Minibinder substitutions against a bacterial DUF1330 domain-containing protein

The starting design was a helical minibinder of 72 residues that lay with its fourth helix against a largely helical patch of the target, a bacterial DUF1330 domain-containing protein. All structures and binding outcomes here were predicted computationally, and none was measured in an experiment.

Target sequence: MSAPTARCHLEPTREAGRRFIQRGLVGEVTMLNLLRFREVADYGATPELAPAHPISGAEAFERYIRHTLPLLRQTGGELLYLGSAQAWLIGPENERWDRVMLVRQSSVEAFLGFASHAGYLEGLGHRTAALEDSRLLPMTAHPFTAVEGARP

Starting binder sequence: GLMEKVDESFAVAGNSKETRKARKEVKKLLKEAKKDPSKKEEALDEIEEIRKGVKKLNSEIFVMLYMKLLMQ

Here is the predicted structure of the unmutated complex.
């Protein structure tokens, strides 16, 4: 029996999903995505999506975004930020992330509807092929008091 | 409702005999768990195994969807 592969985090665990749902969040949720790409995309799980020639993980992820961004908008979501990254300035020195996204969803229900939609799922294989690892962190707005009279 | 969400999620997997059977079983498990919350964890375990058996539905997002629907 071979040892298990090193864990990669491409989907929620059952317990993480339970904790998220049990928060009972109402209103908008912004999803922080941290993404690390494979050097070469691996379409082994979805050979029907594979290009004729090998492509990079980053290129496969671009296909995923192109496929899903219209659906995100149709379901009321918005891509707020898309950026490239490398090592932390403050953080573990042997950890890096290649891409960061902030995605706003109008609600938890909208997120779940988007992520389970047939149109989304048709392109999900590109994400699986692209990613070595990922993090998804649901966030809600943190209230703060604006400085009185500081701006219009 | 809940049953509409199940139908929508299974649409991506097609209409094979196996997919139709899986859809019916998931609906049955969700109905039973909604009536009897003590069966909620067992139902989710069985749904997870059904999900793994239908390639295009192999996503933990479906388990989260069902949890959300069962907790309302």
């Amino acid at each position: 029996m071979s040892a298990p592969t090193a864990r990669c985090h491409l989907e929620p665990t059952r317990e993480a999903g339970r904790r998220f749902i049990q928060r009972g969040l109402v209103g908008e949720v912004t999803m922080l995505n941290l993404l690390r790409f494979r050097e070469v995309a691996d379409y082994g799980a979805t050979p029907e999506l594979a290009p004729a020639h090998p492509i990079s993980g980053a290129e496969a992820f671009e296909r995923y975004i192109r496929h899903t961004l219209p659906l995100l908008r149709q379901t009321g979501g918005e891509l707020l930020y898309l950026g490239s990254a490398q090592a932390w300035l403050i953080g573990p020195e042997n950890e890096r992330w290649d891409r960061v996204m902030l995605v706003r969803q109008s609600s938890v229900e909208a997120f779940l509807g988007f992520a389970s939609h047939a149109g989304y799922l048709e392109g999900l294989g590109h994400r699986t092929a692209a990613l070595e690892d990922s993090r998804l962190l649901p966030m809600t707005a943190h209230p703060f008091t604006a400085v009185e009279g500081a701006r219009p | 409702g809940l049953m509409e969400k199940v139908d929508e999620s299974f649409a991506v997997a097609g209409n094979s005999k196996e997919t139709r059977k899986a859809r019916k079983e998931v609906k049955k498990l969700l109905k039973e768990a909604k009536k009897d919350p003590s069966k909620k964890e067992e139902a989710l375990d069985e749904i997870e195994e059904i999900r793994k058996g239908v390639k295009k539905l192999n996503s933990e997002i479906f388990v989260m969807l069902y949890m959300k629907l069962l907790m309302q």

The binder's fourth helix set Ile61, Phe62, Met64, Met67 and Met71 against a mostly nonpolar target surface that included Pro12, Phe20, Ile21, Phe111, Leu112 and Leu121. From its third helix, Glu41, Asp45 and Glu48 formed salt bridges with the target's Arg14. Each variant was made from the best design so far, called the current lead, and compared with it. All substitutions were in the binder.

The first variant combined Met64→Glu and Met67→Arg. Met64 had rested on the target's Pro12, Gly17, Phe20 and Leu112, and Met67 on its Arg14, Arg18 and Ile21. Predicted affinity fell sharply, and the variant could not be placed reliably. Burying charge on a nonpolar surface was probably costly, as was bringing an arginine near the target's own.

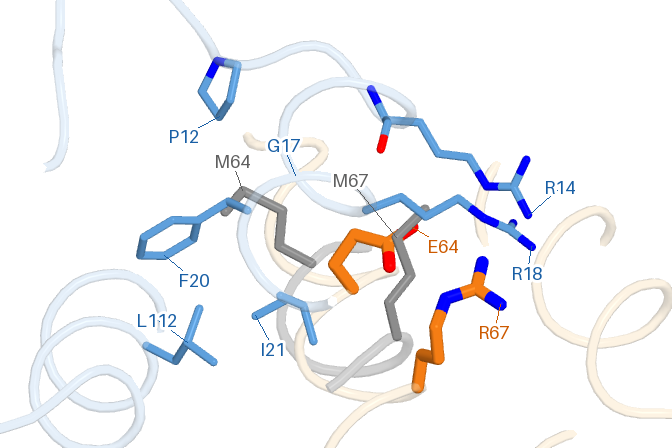
Met64→Glu and Met67→Arg near target Pro12, Arg14, Phe20 and Ile21, with old side chains gray, new ones orange and target residues blue. Dashes in these pictures mark polar contacts in a single prediction; only those that persist from model to model count as bonds in the text.

Ile61→Gln came with Leu65→Ser. Ile61 had contacted the target's Phe111 and Ala115, while Leu65 only grazed its Leu112 and Ser116. Predicted affinity fell, and the binding position was uncertain. Polar side chains presumably covered this hydrophobic area less well, though the two effects could not be separated.

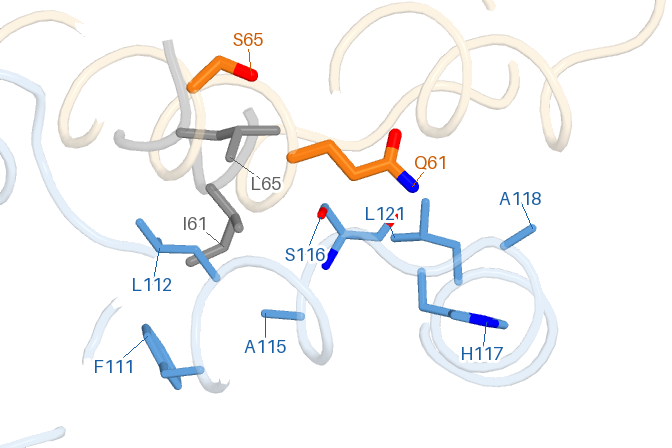
Ile61→Gln and Leu65→Ser overlaid on the earlier pose, near target Phe111, Leu112, Ala115 and Ser116.

Another variant carried Glu41→Asp and Glu60→Lys. Glu41 had paired with the target's Arg14 and Arg18. Glu60 had touched target Pro12 and made a backbone hydrogen bond with Glu11, despite their like charges. The result was a fall in predicted affinity, with no dependable pose. The shorter aspartate may have reached the arginines poorly, or the lysine may have been repelled by Arg14.

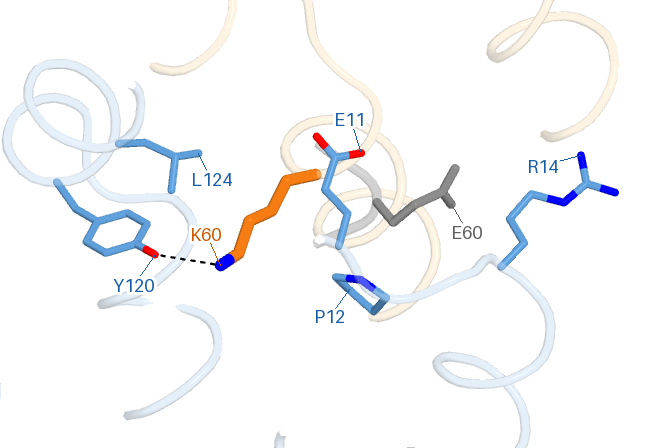
Glu60→Lys near target Glu11, Pro12 and Arg14.

Glu48→Thr and Lys68→Trp replaced two salt-bridging residues. Glu48 had paired with the target's Arg14, and Lys68 with its Glu109 while also lying on Ile21 and Leu112. Predicted affinity rose, and this variant became the current lead. Thr48 hydrogen-bonded to Arg14, and Trp68 covered the same residues the lysine had. New salt bridges linked binder Lys5 to target Glu109 and binder Glu60 to target Arg14. The broad indole ring plausibly buried more nonpolar surface, but neither substitution was tested alone.

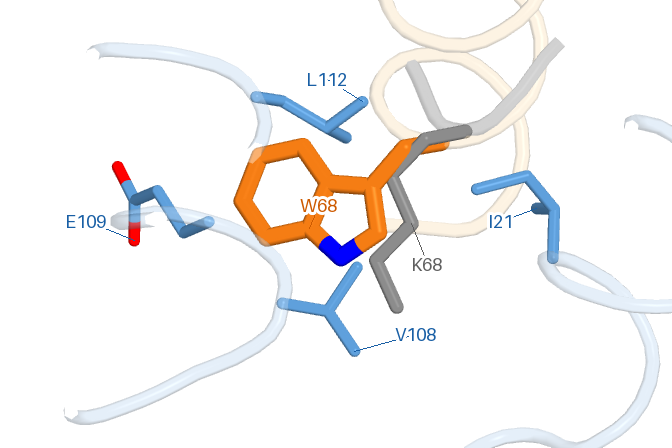
Lys68→Trp beside target Ile21, Val108, Glu109 and Leu112.

Ile61→Phe was tried by itself, at a point when the isoleucine touched the target's Phe111, Ala115 and Ser116. It lowered predicted affinity. The ring met target Leu121 instead, and binder Thr48 lost its hydrogen bond to Arg14. In this setting, phenylalanine apparently left the isoleucine's spot uncovered without enough compensation.

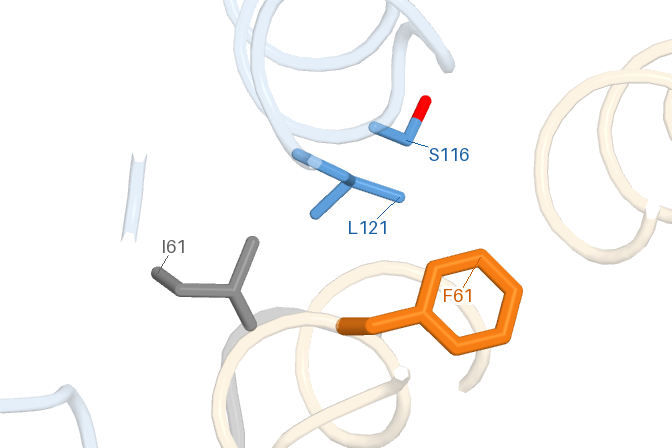
Ile61→Phe near target Ser116 and Leu121, with the old binder overlaid on the new pose.

Phe62→Thr was paired with Val63→Ser. Phe62 had leaned on the target's Ser116 and Leu121, and Val63 on its Arg14. Predicted affinity held about level, so the current lead stayed. The binder shifted, leaving Thr62 without a lasting contact, while Ser63 hydrogen-bonded to the backbone of target Pro12. Binder Glu41 gained a salt bridge to Arg14 and Lys5 lost its bridge to Glu109, so gains and losses may have cancelled.

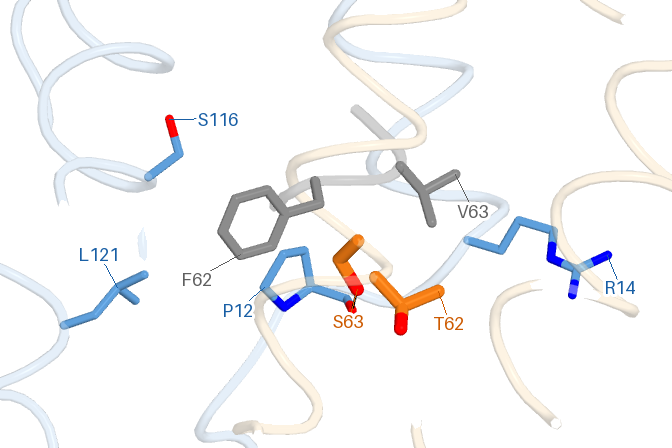
Phe62→Thr and Val63→Ser near target Pro12, Arg14, Ser116 and Leu121.

Lys40→Ile, Glu60→Phe and Ile61→Phe were introduced together. Lys40 had no regular target contact, Glu60 lay along the target's Pro12, Thr13 and Arg14 with a salt bridge to the last, and Ile61 still touched its Phe111, Ala115 and Ser116. Predicted affinity rose, and all three were carried forward.

The binder settled into a new pose, with Phe60 among the target's Glu11, Pro12, Ala115, Tyr120 and Leu124, and Phe61 on its Ser116 and Leu121. Ile40 stayed clear of the target. Binder Ser59 gained a hydrogen bond to Glu11 and Glu41 a salt bridge to Arg14, while the Lys5 bridge and Thr48 hydrogen bond were lost. Since Ile61→Phe alone had been unfavorable, the gain seemed to need its companions. Phe60 filling a largely hydrophobic pocket was a likely reason, though it was never isolated.

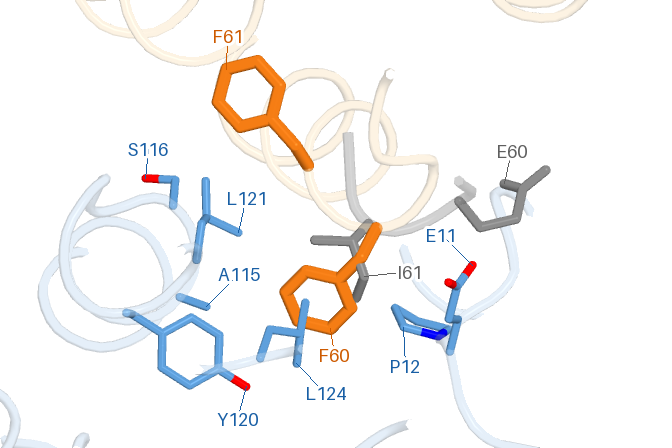
Glu60→Phe and Ile61→Phe near target Pro12, Ala115, Tyr120, Leu121 and Leu124, with the old binder overlaid on the new pose.

Leu69→Arg changed a residue with no consistent target contact. Predicted affinity fell steeply. Arg69 formed a salt bridge with the target's Glu109, but the binder moved: Phe60 lost touch with target Glu11 and Tyr120, and Ser59 lost its hydrogen bond. The new ion pair seems to have come at the expense of a better fit at the other end of the helix.

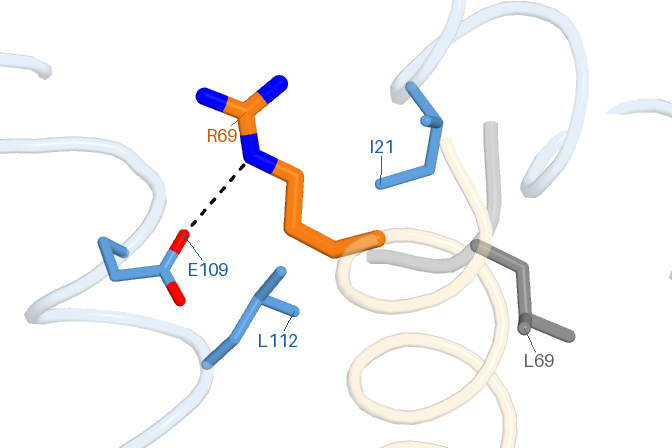
Leu69→Arg near target Ile21, Glu109 and Leu112, with the old binder overlaid on the new pose.

Leu44→Met altered a side chain lying against the target's Arg14. With it, predicted affinity rose, giving a new current lead. Methionine touched the same arginine, so the contacts offered no clear explanation. Its flexible, unbranched chain may have fitted more easily alongside.

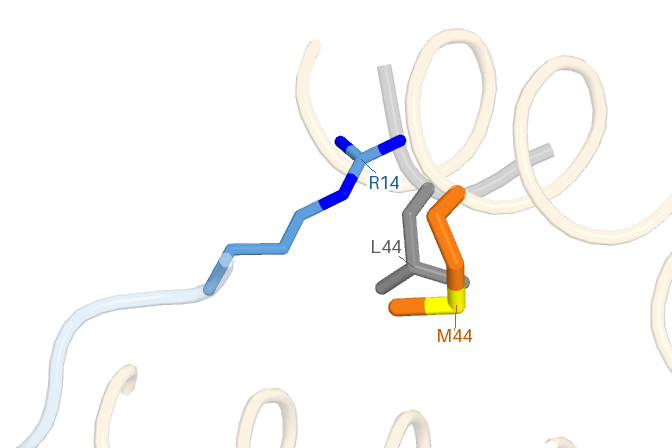
Leu44→Met beside target Arg14.

Ser9→Glu accompanied Val63→Ala. Ser9 had no stable partner on the target, and Val63 now rested on target Pro12. The pair raised predicted affinity and was kept. Glu9 only brushed target Leu121, and Ala63 stayed on Pro12. Binder Met44 loosened from Arg14, and Trp68 lost a hydrogen bond it had by then formed with target Ser116. These contacts did not account for the gain, although both new residues favor helices more than the old ones and may have steadied the binder.

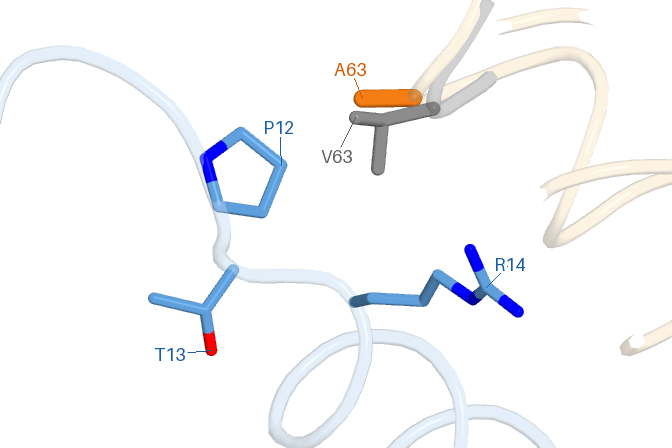
Val63→Ala near target Pro12, Thr13 and Arg14.

Phe61→Tyr, Met64→Tyr and Tyr66→Gln made up the next variant. Phe61 had contacted the target's Ser116 and Leu121, Met64 its Pro12, Phe111, Ala115 and Ser116, and Tyr66 its Arg14 and Arg18. A large fall in predicted affinity followed. Tyr61 kept the same partners, Tyr64 traded Ser116 for Leu112, and Gln66 touched only Arg14. Binder Phe60 also came away from target Ala115 and Tyr120. The bulkier residue at 64 may have pried it out, and losing the ring beside the arginines may have added to the cost.

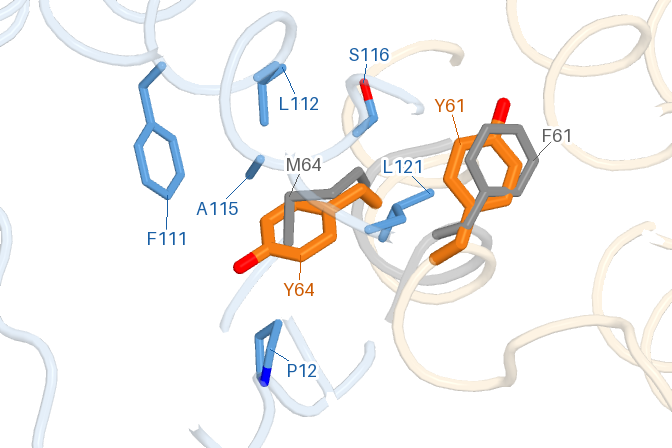
Phe61→Tyr and Met64→Tyr near target Pro12, Phe111, Leu112, Ala115 and Leu121.

Leu57→Ala shortened a loop residue that had no persistent target contact. Predicted affinity fell. Alanine made no such contact either, so the interface did not explain the result. The leucine may have supported the binder's own fold just ahead of the fourth helix.

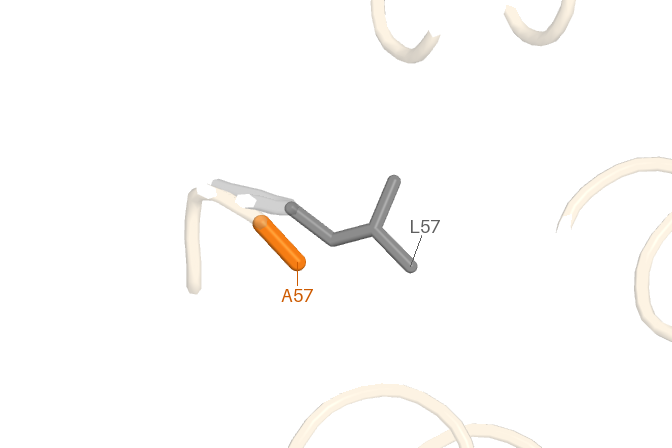
Leu57→Ala, with no target residue close enough to show.

Arg20→Lys fell in the binder's second helix, away from the target. Predicted affinity was essentially unchanged, and the substitution was not kept. The lysine preserved the charge and likewise stayed out of the interface, which probably explains the tolerance.

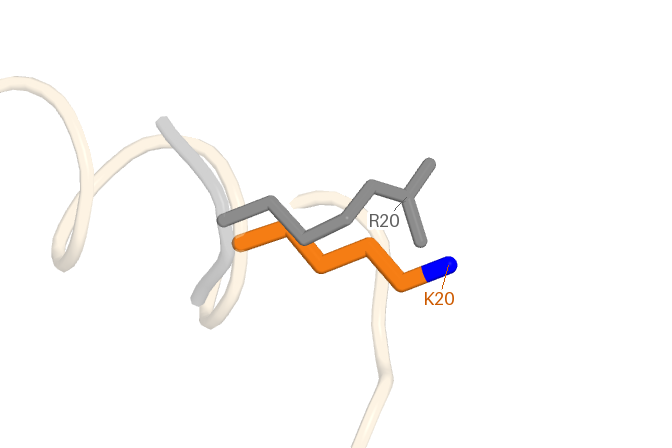
Binder Arg20→Lys, with no target residue near enough to draw.

Glu41→Gln, Met44→Leu and Asn58→Glu were tested as a set. Glu41 had held the target's Arg14 through a salt bridge and a backbone hydrogen bond. Met44 only skimmed that arginine, and Asn58 lightly touched target Leu121 and Leu124. Predicted affinity fell by a wide margin. Gln41 hydrogen-bonded to target Arg18 instead, Leu44 and Glu58 made only glancing contacts, and binder Lys5 traded a hydrogen bond with target Ser116 for one with the Gly113 backbone. Losing the salt bridge and undoing the earlier gain at 44 probably both contributed.

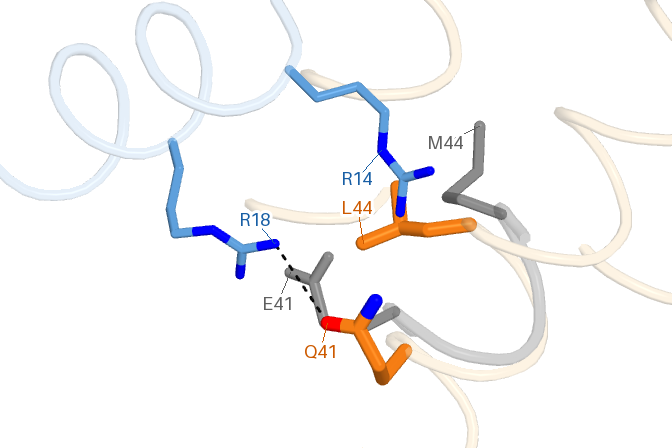
Glu41→Gln and Met44→Leu beside target Arg14 and Arg18.

Met44→Tyr was combined with Met67→Tyr. Met44 sat at the edge of the target's Arg14, while Met67 nestled among its Gly17, Phe20, Ile21 and Leu112. For this pair, predicted affinity fell heavily. Tyr44 lay on Arg14 and Arg18 and hydrogen-bonded to the Arg14 backbone. Tyr67, however, left Gly17 and Phe20 and reached toward Glu109, and binder Ala63 and Met64 both lost target Pro12. The rigid rings may have propped the helices away from the surface.

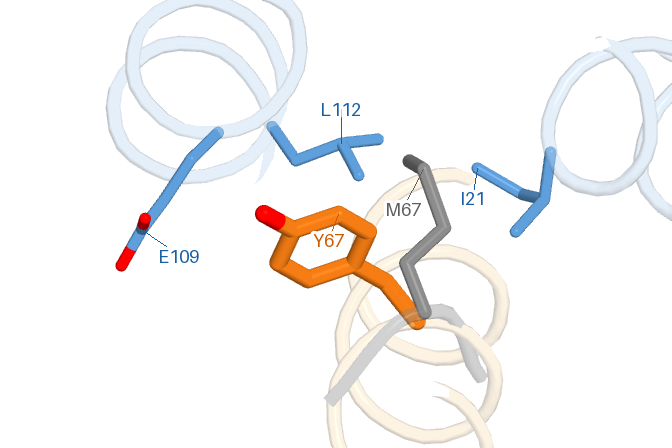
Met67→Tyr near target Ile21, Glu109 and Leu112, with the old binder overlaid on the new pose.

Glu41→Lys was made along with Leu57→Ala, changing both the salt-bridge partner of target Arg14 and the loop residue that lay off the interface. Predicted affinity fell sharply, further than with Leu57→Ala alone. Lys41 hardly reached Arg14, Ala57 remained out of contact, and binder Tyr66 lost target Arg18. The extra cost probably came from putting a positive charge where an acid had paired with arginine.

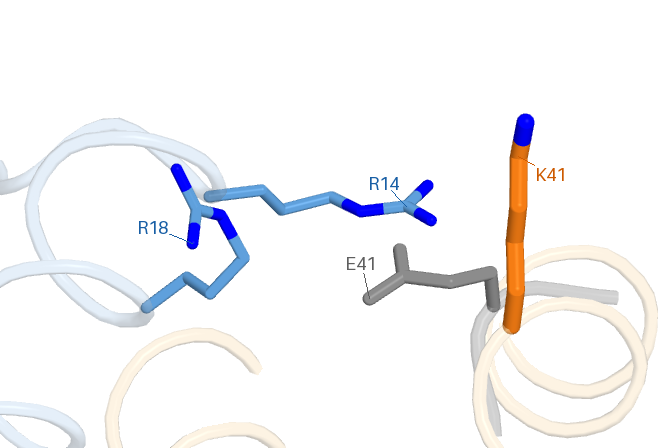
Glu41→Lys beside target Arg14 and Arg18.

Ala63→Ile enlarged a residue resting on the target's Pro12. Predicted affinity stayed about the same, and alanine was retained. Ile63 also reached target Glu11, and binder Phe60 gained a backbone hydrogen bond with that residue. The position seemed to have room for a larger side chain but little to gain from one.

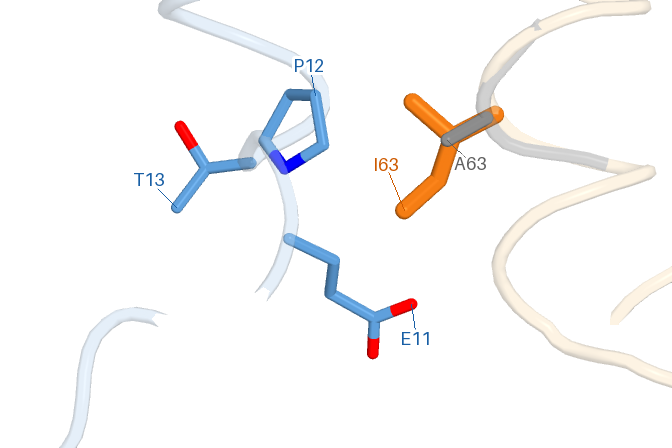
Ala63→Ile near target Glu11, Pro12 and Thr13.

The best design overall was the lead reached with Ser9→Glu and Val63→Ala, which also carried Lys40→Ile, Leu44→Met, Glu48→Thr, Glu60→Phe, Ile61→Phe and Lys68→Trp. Its predicted affinity was far above that of the starting design, and its interface was modelled with confidence.

Final binder sequence: GLMEKVDEEFAVAGNSKETRKARKEVKKLLKEAKKDPSKIEEAMDEITEIRKGVKKLNSFFFAMLYMWLLMQ

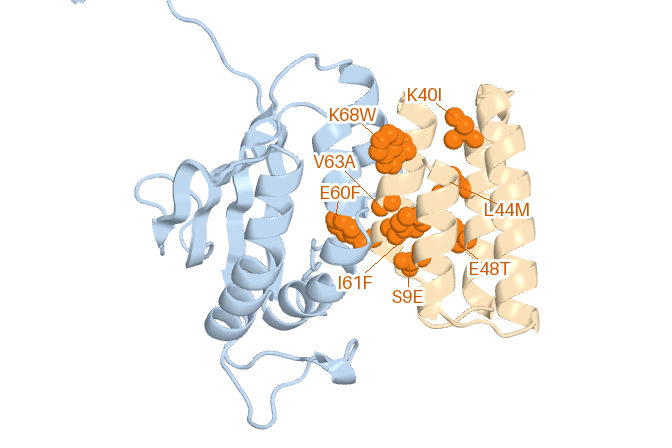
The final complex, with the target pale blue, the binder pale orange and side chains that differ from the start shown as orange spheres.

Taken together, the predictions favored a hydrophobic face along the binder's fourth helix. Phe60 occupied the pocket by target Pro12, Tyr120 and Leu124, and Phe61 covered Leu121, though that ring was favored only in combination. Flexible methionines suited binder positions 64 and 67, over the target's Pro12, Phe111, Phe20 and Ile21. Trp68, Leu70 and Met71 extended the cover across target Leu112 and Ile21. Beside this face, the predictions favored acids at binder positions 41 and 45 to pair with target Arg14, with Met44 and Tyr66 close by. Binder Ser59 and Lys5 added hydrogen bonds to target Glu11 and Ser116, and position 63 tolerated several sizes.

The predictions disfavored variants with charges or tyrosines at binder positions 64 and 67, polar residues at 61 and 65, or a replacement for Glu41, although all of these came with other substitutions. Single changes argued against trimming Leu57 and against arginine at 69, whose new salt bridge came with a poorer seat for Phe60.